Researcher: The site on this cysteine dioxygenase from Burkholderiales mixes charged side chains, many of them arginines, with aromatic and aliphatic ones on loops and strands. How does a binder suit both kinds of chemistry?

The target is: MLTSTLAPASQTGRSALGGLVAAIGRAIETAPPEQLPQAVCDALRDRLPAAGLLSAQQRQGHADRYTRHILYAHPQGLFTIVALVWRPGQITPIHGHYTWCSYFILEGDMQEEHFAWDPATRCATRRGIVHRPQGDAAASHAGMEEIHRLRNDGAGTAISIHVYGVDGPRVSTHVNRIAELAPA

The starting design, a 91-residue minibinder, is: MSSPFSDEEEDEVIDEMVEAFKRLVARSVAEGKDARAYIEGEGMQLLYEAEDALDYLRANQPDDPYIPVLEELRRRFLRAAGLEELEGRRR

The predicted pose of the binder on its target:
Amino acid sequence: MLTSTLAPASQTGRSALGGLVAAIGRAIETAPPEQLPQAVCDALRDRLPAAGLLSAQQRQGHADRYTRHILYAHPQGLFTIVALVWRPGQITPIHGHYTWCSYFILEGDMQEEHFAWDPATRCATRRGIVHRPQGDAAASHAGMEEIHRLRNDGAGTAISIHVYGVDGPRVSTHVNRIAELAPA
Amino acid sequence: MSSPFSDEEEDEVIDEMVEAFKRLVARSVAEGKDARAYIEGEGMQLLYEAEDALDYLRANQPDDPYIPVLEELRRRFLRAAGLEELEGRRR
């Protein structure tokens, strides 16, 4: 469920979010476009984990799907920060991206499968899998060059912090660009 | 509204999402599953995200021009899943 609170629950959380927003803003303002997703990824590593960043509500998952909680939407639509909560077994579709994306594993562990895209068949083929432990971060450019699927193969809830290069309203439409797995 | 996408690019993204959703539903049906059973998986994530975004905007930014876009996207997903009976419900 995509939910939003207008502010973190605590003073420490509001300060942490403010610092993260400022660091991401500076990265976007100064990085050349080719390096922008990595610069935001570096900002995430520099600022996270941050005590009290998420309220109790922003840590809530759902039984049927991974959930998204908007933490911040830039007033001019330059980026949106979203917490994703993954109960055991929850998984994205195989996808590339309509916008750049950077993320950080705040709690738990995630698995990231990587795929190669064939535009002629519109199919993805498996290339490998990367373990993303707590504290790890990754970045993706827009397009189909960096197709992946995230999943929580662990026994507990995982939480990741994502930054997308879209305004808040478009987080549900302009991020994941769906790909299909090629037949075996 | 601040969008890095042209009007044409916006329409292309929305159409592409709907077509991808249709292919996923069609695959489930071809595998002997009904569309509702598929919806509990990958397809339902897309539908729920559109509904959640509508709930957020209606509560916090009720005049946002993206609301009609998400309403139409939701309608197209429901039709593709054979859940047309839900189109009349407010979200």

Modeller: We can compare each variant with the reference, meaning the best design so far. All structures and binding effects here are computed, not measured.

Researcher: What does M1L+I14E do, at the binder's N-terminus and in helix 1?

Modeller: It is predicted to be neutral, so the reference stays. Position 1 has no stable contact with either side chain. Binder Ile14 rests against target Thr173, a contact Glu14 gives up. The pose also shifts, bringing binder Met17 against target Tyr98 and His174 while other contacts lapse, so gains may offset losses.

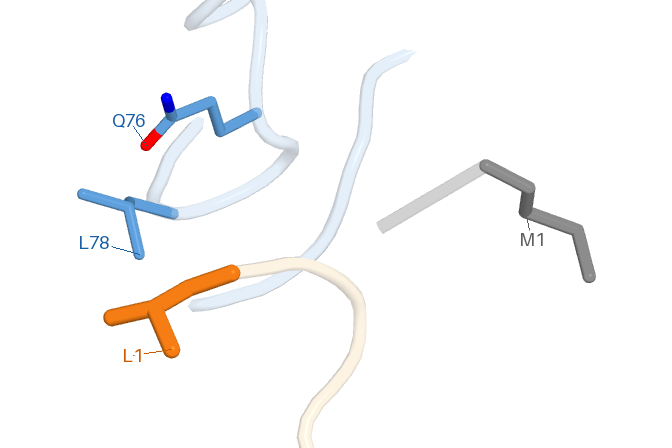
M1L, with the old binder laid onto the new pose, shows the old side chain in gray, the new in orange, and target Gln76 and Leu78 in blue. Throughout, dashed lines are the polar contacts of just the one model drawn; the text counts only contacts that most of the models share.

Researcher: And L46V, in helix 2?

Modeller: Predicted affinity falls, and leucine stays. Binder Leu46 has no persistent target contact here, and Val46 only grazes target Pro93 and Ile178, so the contacts explain little. One possibility is that valine, being beta-branched, suits the helix less well.

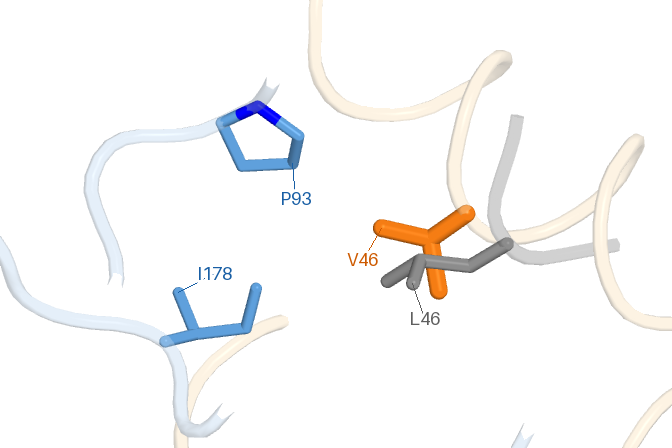
L46V is shown with target Pro93 and Ile178.

Researcher: What about E10D, in helix 1?

Modeller: Predicted affinity rises, and this becomes the reference. Like Glu10, binder Asp10 forms a salt bridge with target Arg170 and a hydrogen bond to target His174. Its packing moves from the arginine to the histidine, while binder Phe5 gains contact with that arginine. The shorter acid may keep the same polar partners in a closer fit.

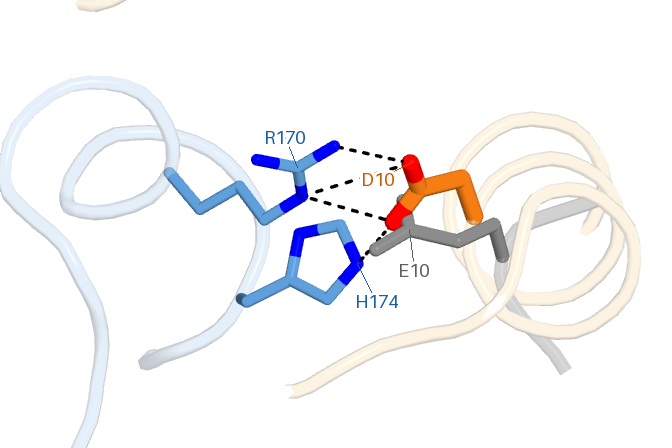
E10D is shown with target Arg170 and His174.

Researcher: How does E42Q, in helix 2, fare?

Modeller: Predicted affinity holds about level, and the substitution is not kept. Binder Glu42 has no lasting partner on the target, and Gln42 only brushes target Thr92. Removing this charge seems to matter little by itself.

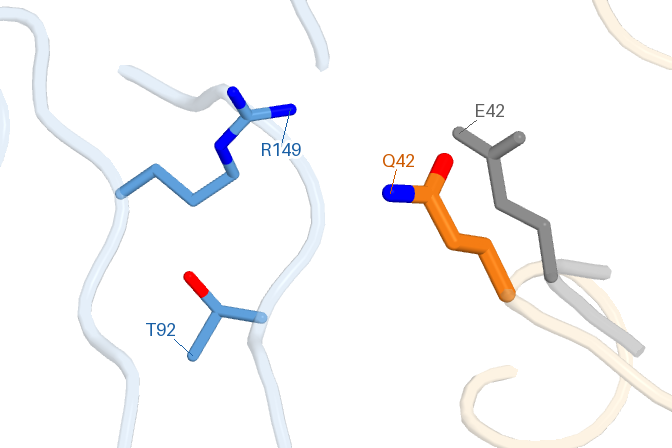
E42Q is shown with target Thr92 and Arg149.

Researcher: What happens with Y66F, in the binder's helix 3?

Modeller: It is predicted to be neutral, and tyrosine stays. Binder Tyr66 lies against target Pro169, Arg170 and Thr173, and hydrogen-bonds to Thr173 and His174. Phenylalanine loses those bonds, but its ring still covers Pro169 and Arg170 and meets His174. The hydroxyl therefore looks dispensable.

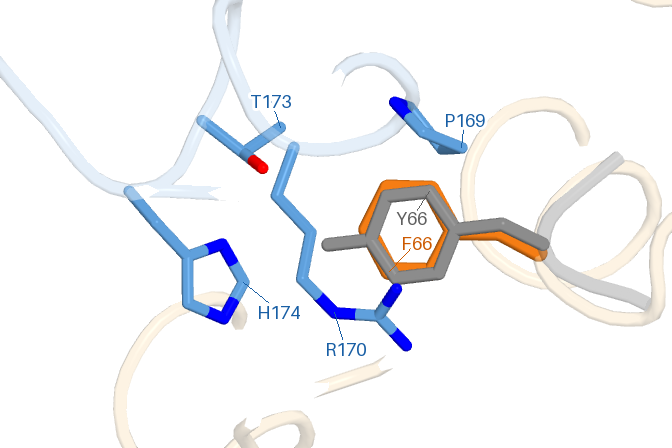
Y66F is shown with target Pro169, Arg170, Thr173 and His174.

Researcher: And F5H, in the N-terminal loop?

Modeller: Little changes in predicted affinity, so Phe5 remains. Binder Phe5 contacts target Val166, Arg170 and His174, and histidine keeps the latter two. A smaller, more polar ring apparently does much the same job.

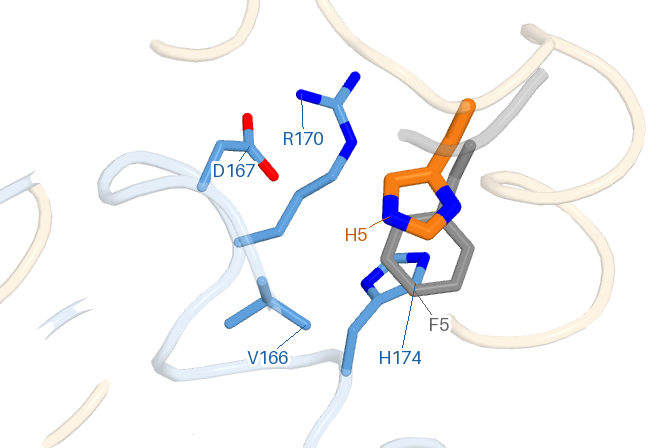
F5H is shown with target Val166, Asp167, Arg170 and His174.

Researcher: What does Y66S do in helix 3?

Modeller: It is predicted to be deleterious and is dropped. Binder Ser66 reaches only target Pro169, losing tyrosine's other packing and its hydrogen bonds. Since phenylalanine also lacks those bonds yet is tolerated, the missing ring is the likelier cause.

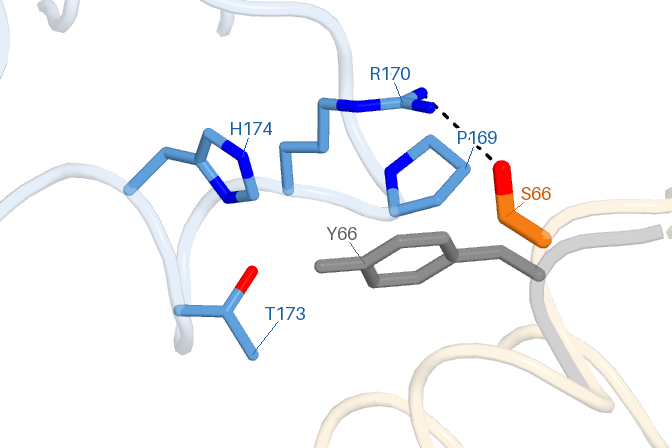
Y66S is shown with target Pro169, Arg170, Thr173 and His174.

Researcher: How about R27K, in helix 1?

Modeller: The prediction is neutral, leaving the reference as it is. Binder Arg27 skims target Glu180 and Leu181, and lysine skims only Leu181. The charge is conserved at a marginal contact, which may explain the tolerance.

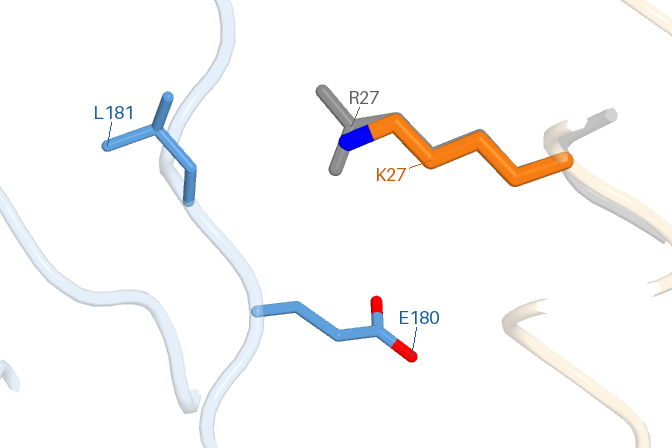
R27K is shown with target Glu180 and Leu181.

Researcher: What comes of E42Q+Y56R, both in helix 2?

Modeller: The pair is predicted to be beneficial, and both join E10D in the reference. Binder Gln42 now sits against target Pro93, whereas Glu42 has no regular contact. Binder Arg56 leans on target Ile70, just as Tyr56 does. Because E42Q alone is neutral, the gain probably involves Arg56, by itself or together with Gln42. Arginine's long aliphatic stem can pack against isoleucine, but the contacts do not show why it would be preferred.

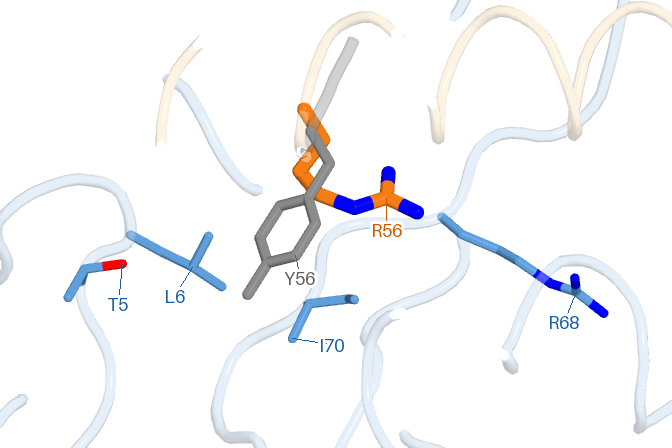
Y56R is shown with target Thr5, Leu6, Arg68 and Ile70.

Researcher: And L46V+R56Y, in the same helix?

Modeller: Predicted affinity falls, so neither is kept. In this reference binder Leu46 packs against target Ile178, which the shorter valine hardly reaches. Binder position 56 contacts target Ile70 either way. Valine is unfavorable on its own in the starting design, and tyrosine undoes part of a favorable pair, so both could contribute.

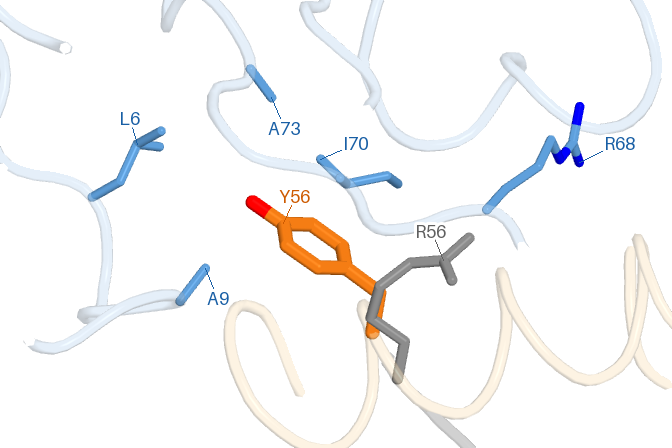
R56Y is shown with target Leu6, Ala9, Arg68, Ile70 and Ala73.

Researcher: What about P4A+I39M, both in binder loops?

Modeller: Together they are predicted to be neutral and are not carried forward. Ala4 loses the proline's contact with target Asp167, and Met39 loses the isoleucine's faint touch on target Asp64. Neither contact appears essential.

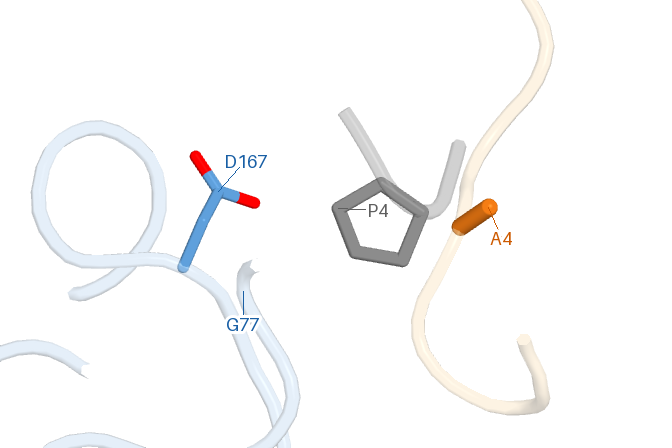
P4A is shown with target Gly77 and Asp167.

Researcher: How does D10S+L70F, in helices 1 and 3, turn out?

Modeller: This variant is predicted to be deleterious, and the reference stands. Binder Ser10 hydrogen-bonds to target Arg170 and His174 but cannot replace aspartate's salt bridge. Binder Leu70 lightly touches target Pro169, Ser172 and Thr173, and Phe70 only the first two. Binder Leu57 also loses its packing on target Pro169. The lost charge pair is a plausible cause, but the bulkier Phe70 cannot be excluded.

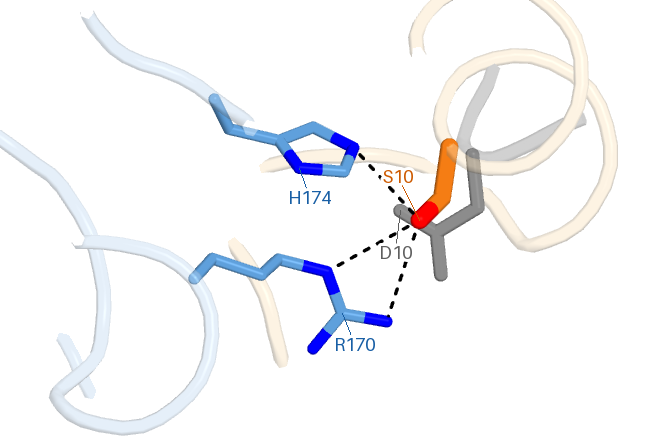
D10S is shown with target Arg170 and His174.

Researcher: And V13I, in helix 1?

Modeller: Predicted affinity is essentially unchanged, and valine stays. Either binder side chain nestles against target Tyr98 and His174. There seems to be room for the extra carbon, but no reward for it.

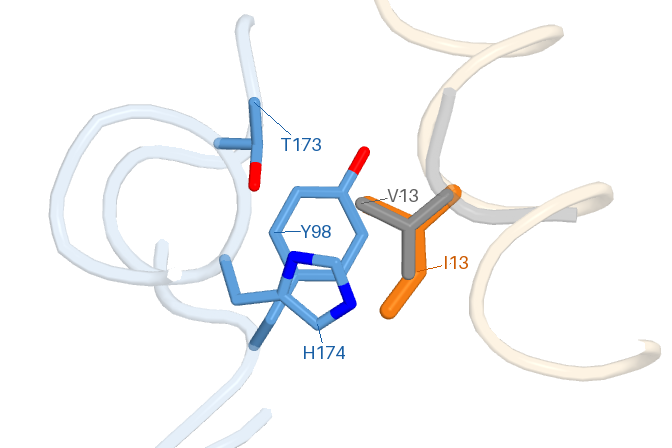
V13I is shown with target Tyr98, Thr173 and His174.

Researcher: What does K22E do, further along that helix?

Modeller: It is predicted to be neutral and is not adopted. Neither lysine nor glutamate at binder position 22 engages the target consistently, which probably explains why even a charge reversal is tolerated.

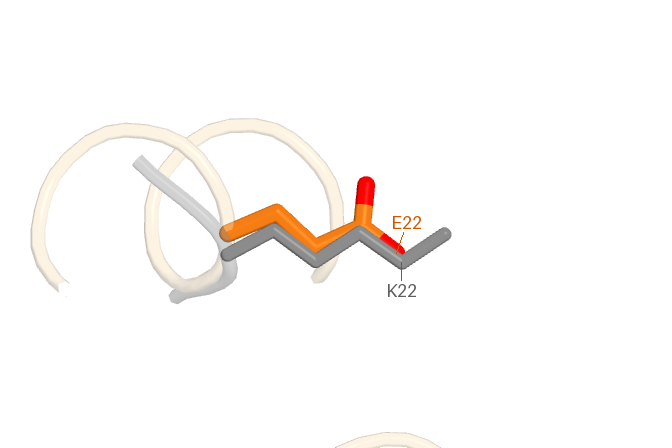
K22E is shown with no target residue close enough to draw.

Researcher: What about R23K+A53G, in helices 1 and 2?

Modeller: Predicted affinity stays about the same, and the reference is retained. Binder Arg23 forms a salt bridge with target Glu180, which Lys23 scarcely reaches. Alanine and glycine at binder position 53 both graze target Ser172, but in the variant binder Glu49 and Arg56 gain hydrogen bonds with that serine. These may compensate for the lost bridge.

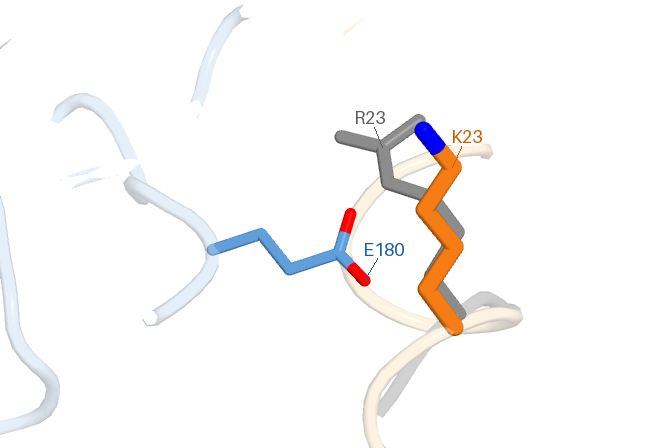
R23K is shown with target Glu180.

Researcher: Which design comes out best overall?

Modeller: The one carrying E10D+E42Q+Y56R. Its predicted affinity is higher than the starting design's, and its interface is modelled with confidence.

Its sequence is: MSSPFSDEEDDEVIDEMVEAFKRLVARSVAEGKDARAYIEGQGMQLLYEAEDALDRLRANQPDDPYIPVLEELRRRFLRAAGLEELEGRRR

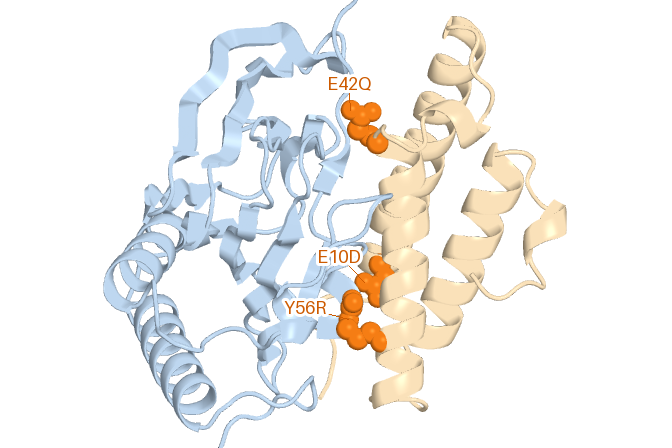
The final complex shows the target in pale blue and the binder in pale orange, with side chains that differ from the start as orange spheres.

Researcher: So what does this target want from a binder?

Modeller: The predictions favor an acid and nearby rings facing the target stretch from Pro169 to His174. At binder position 10, aspartate is preferred to glutamate. Binder position 66 takes tyrosine or phenylalanine, position 5 phenylalanine or histidine, and position 13 valine or isoleucine. Along binder helix 2, they favor Leu46 against target Ile178, and the combination of Gln42 and Arg56 against target Pro93 and Ile70.

The modelled interface also pairs binder Glu16, Glu49 and Asp52 with target Arg177, Arg68 and Arg65, respectively, though no variant tests those salt bridges. The predictions argue against serine at binder position 66, valine at 46 and, less certainly because it comes with L70F, removing the charge at 10.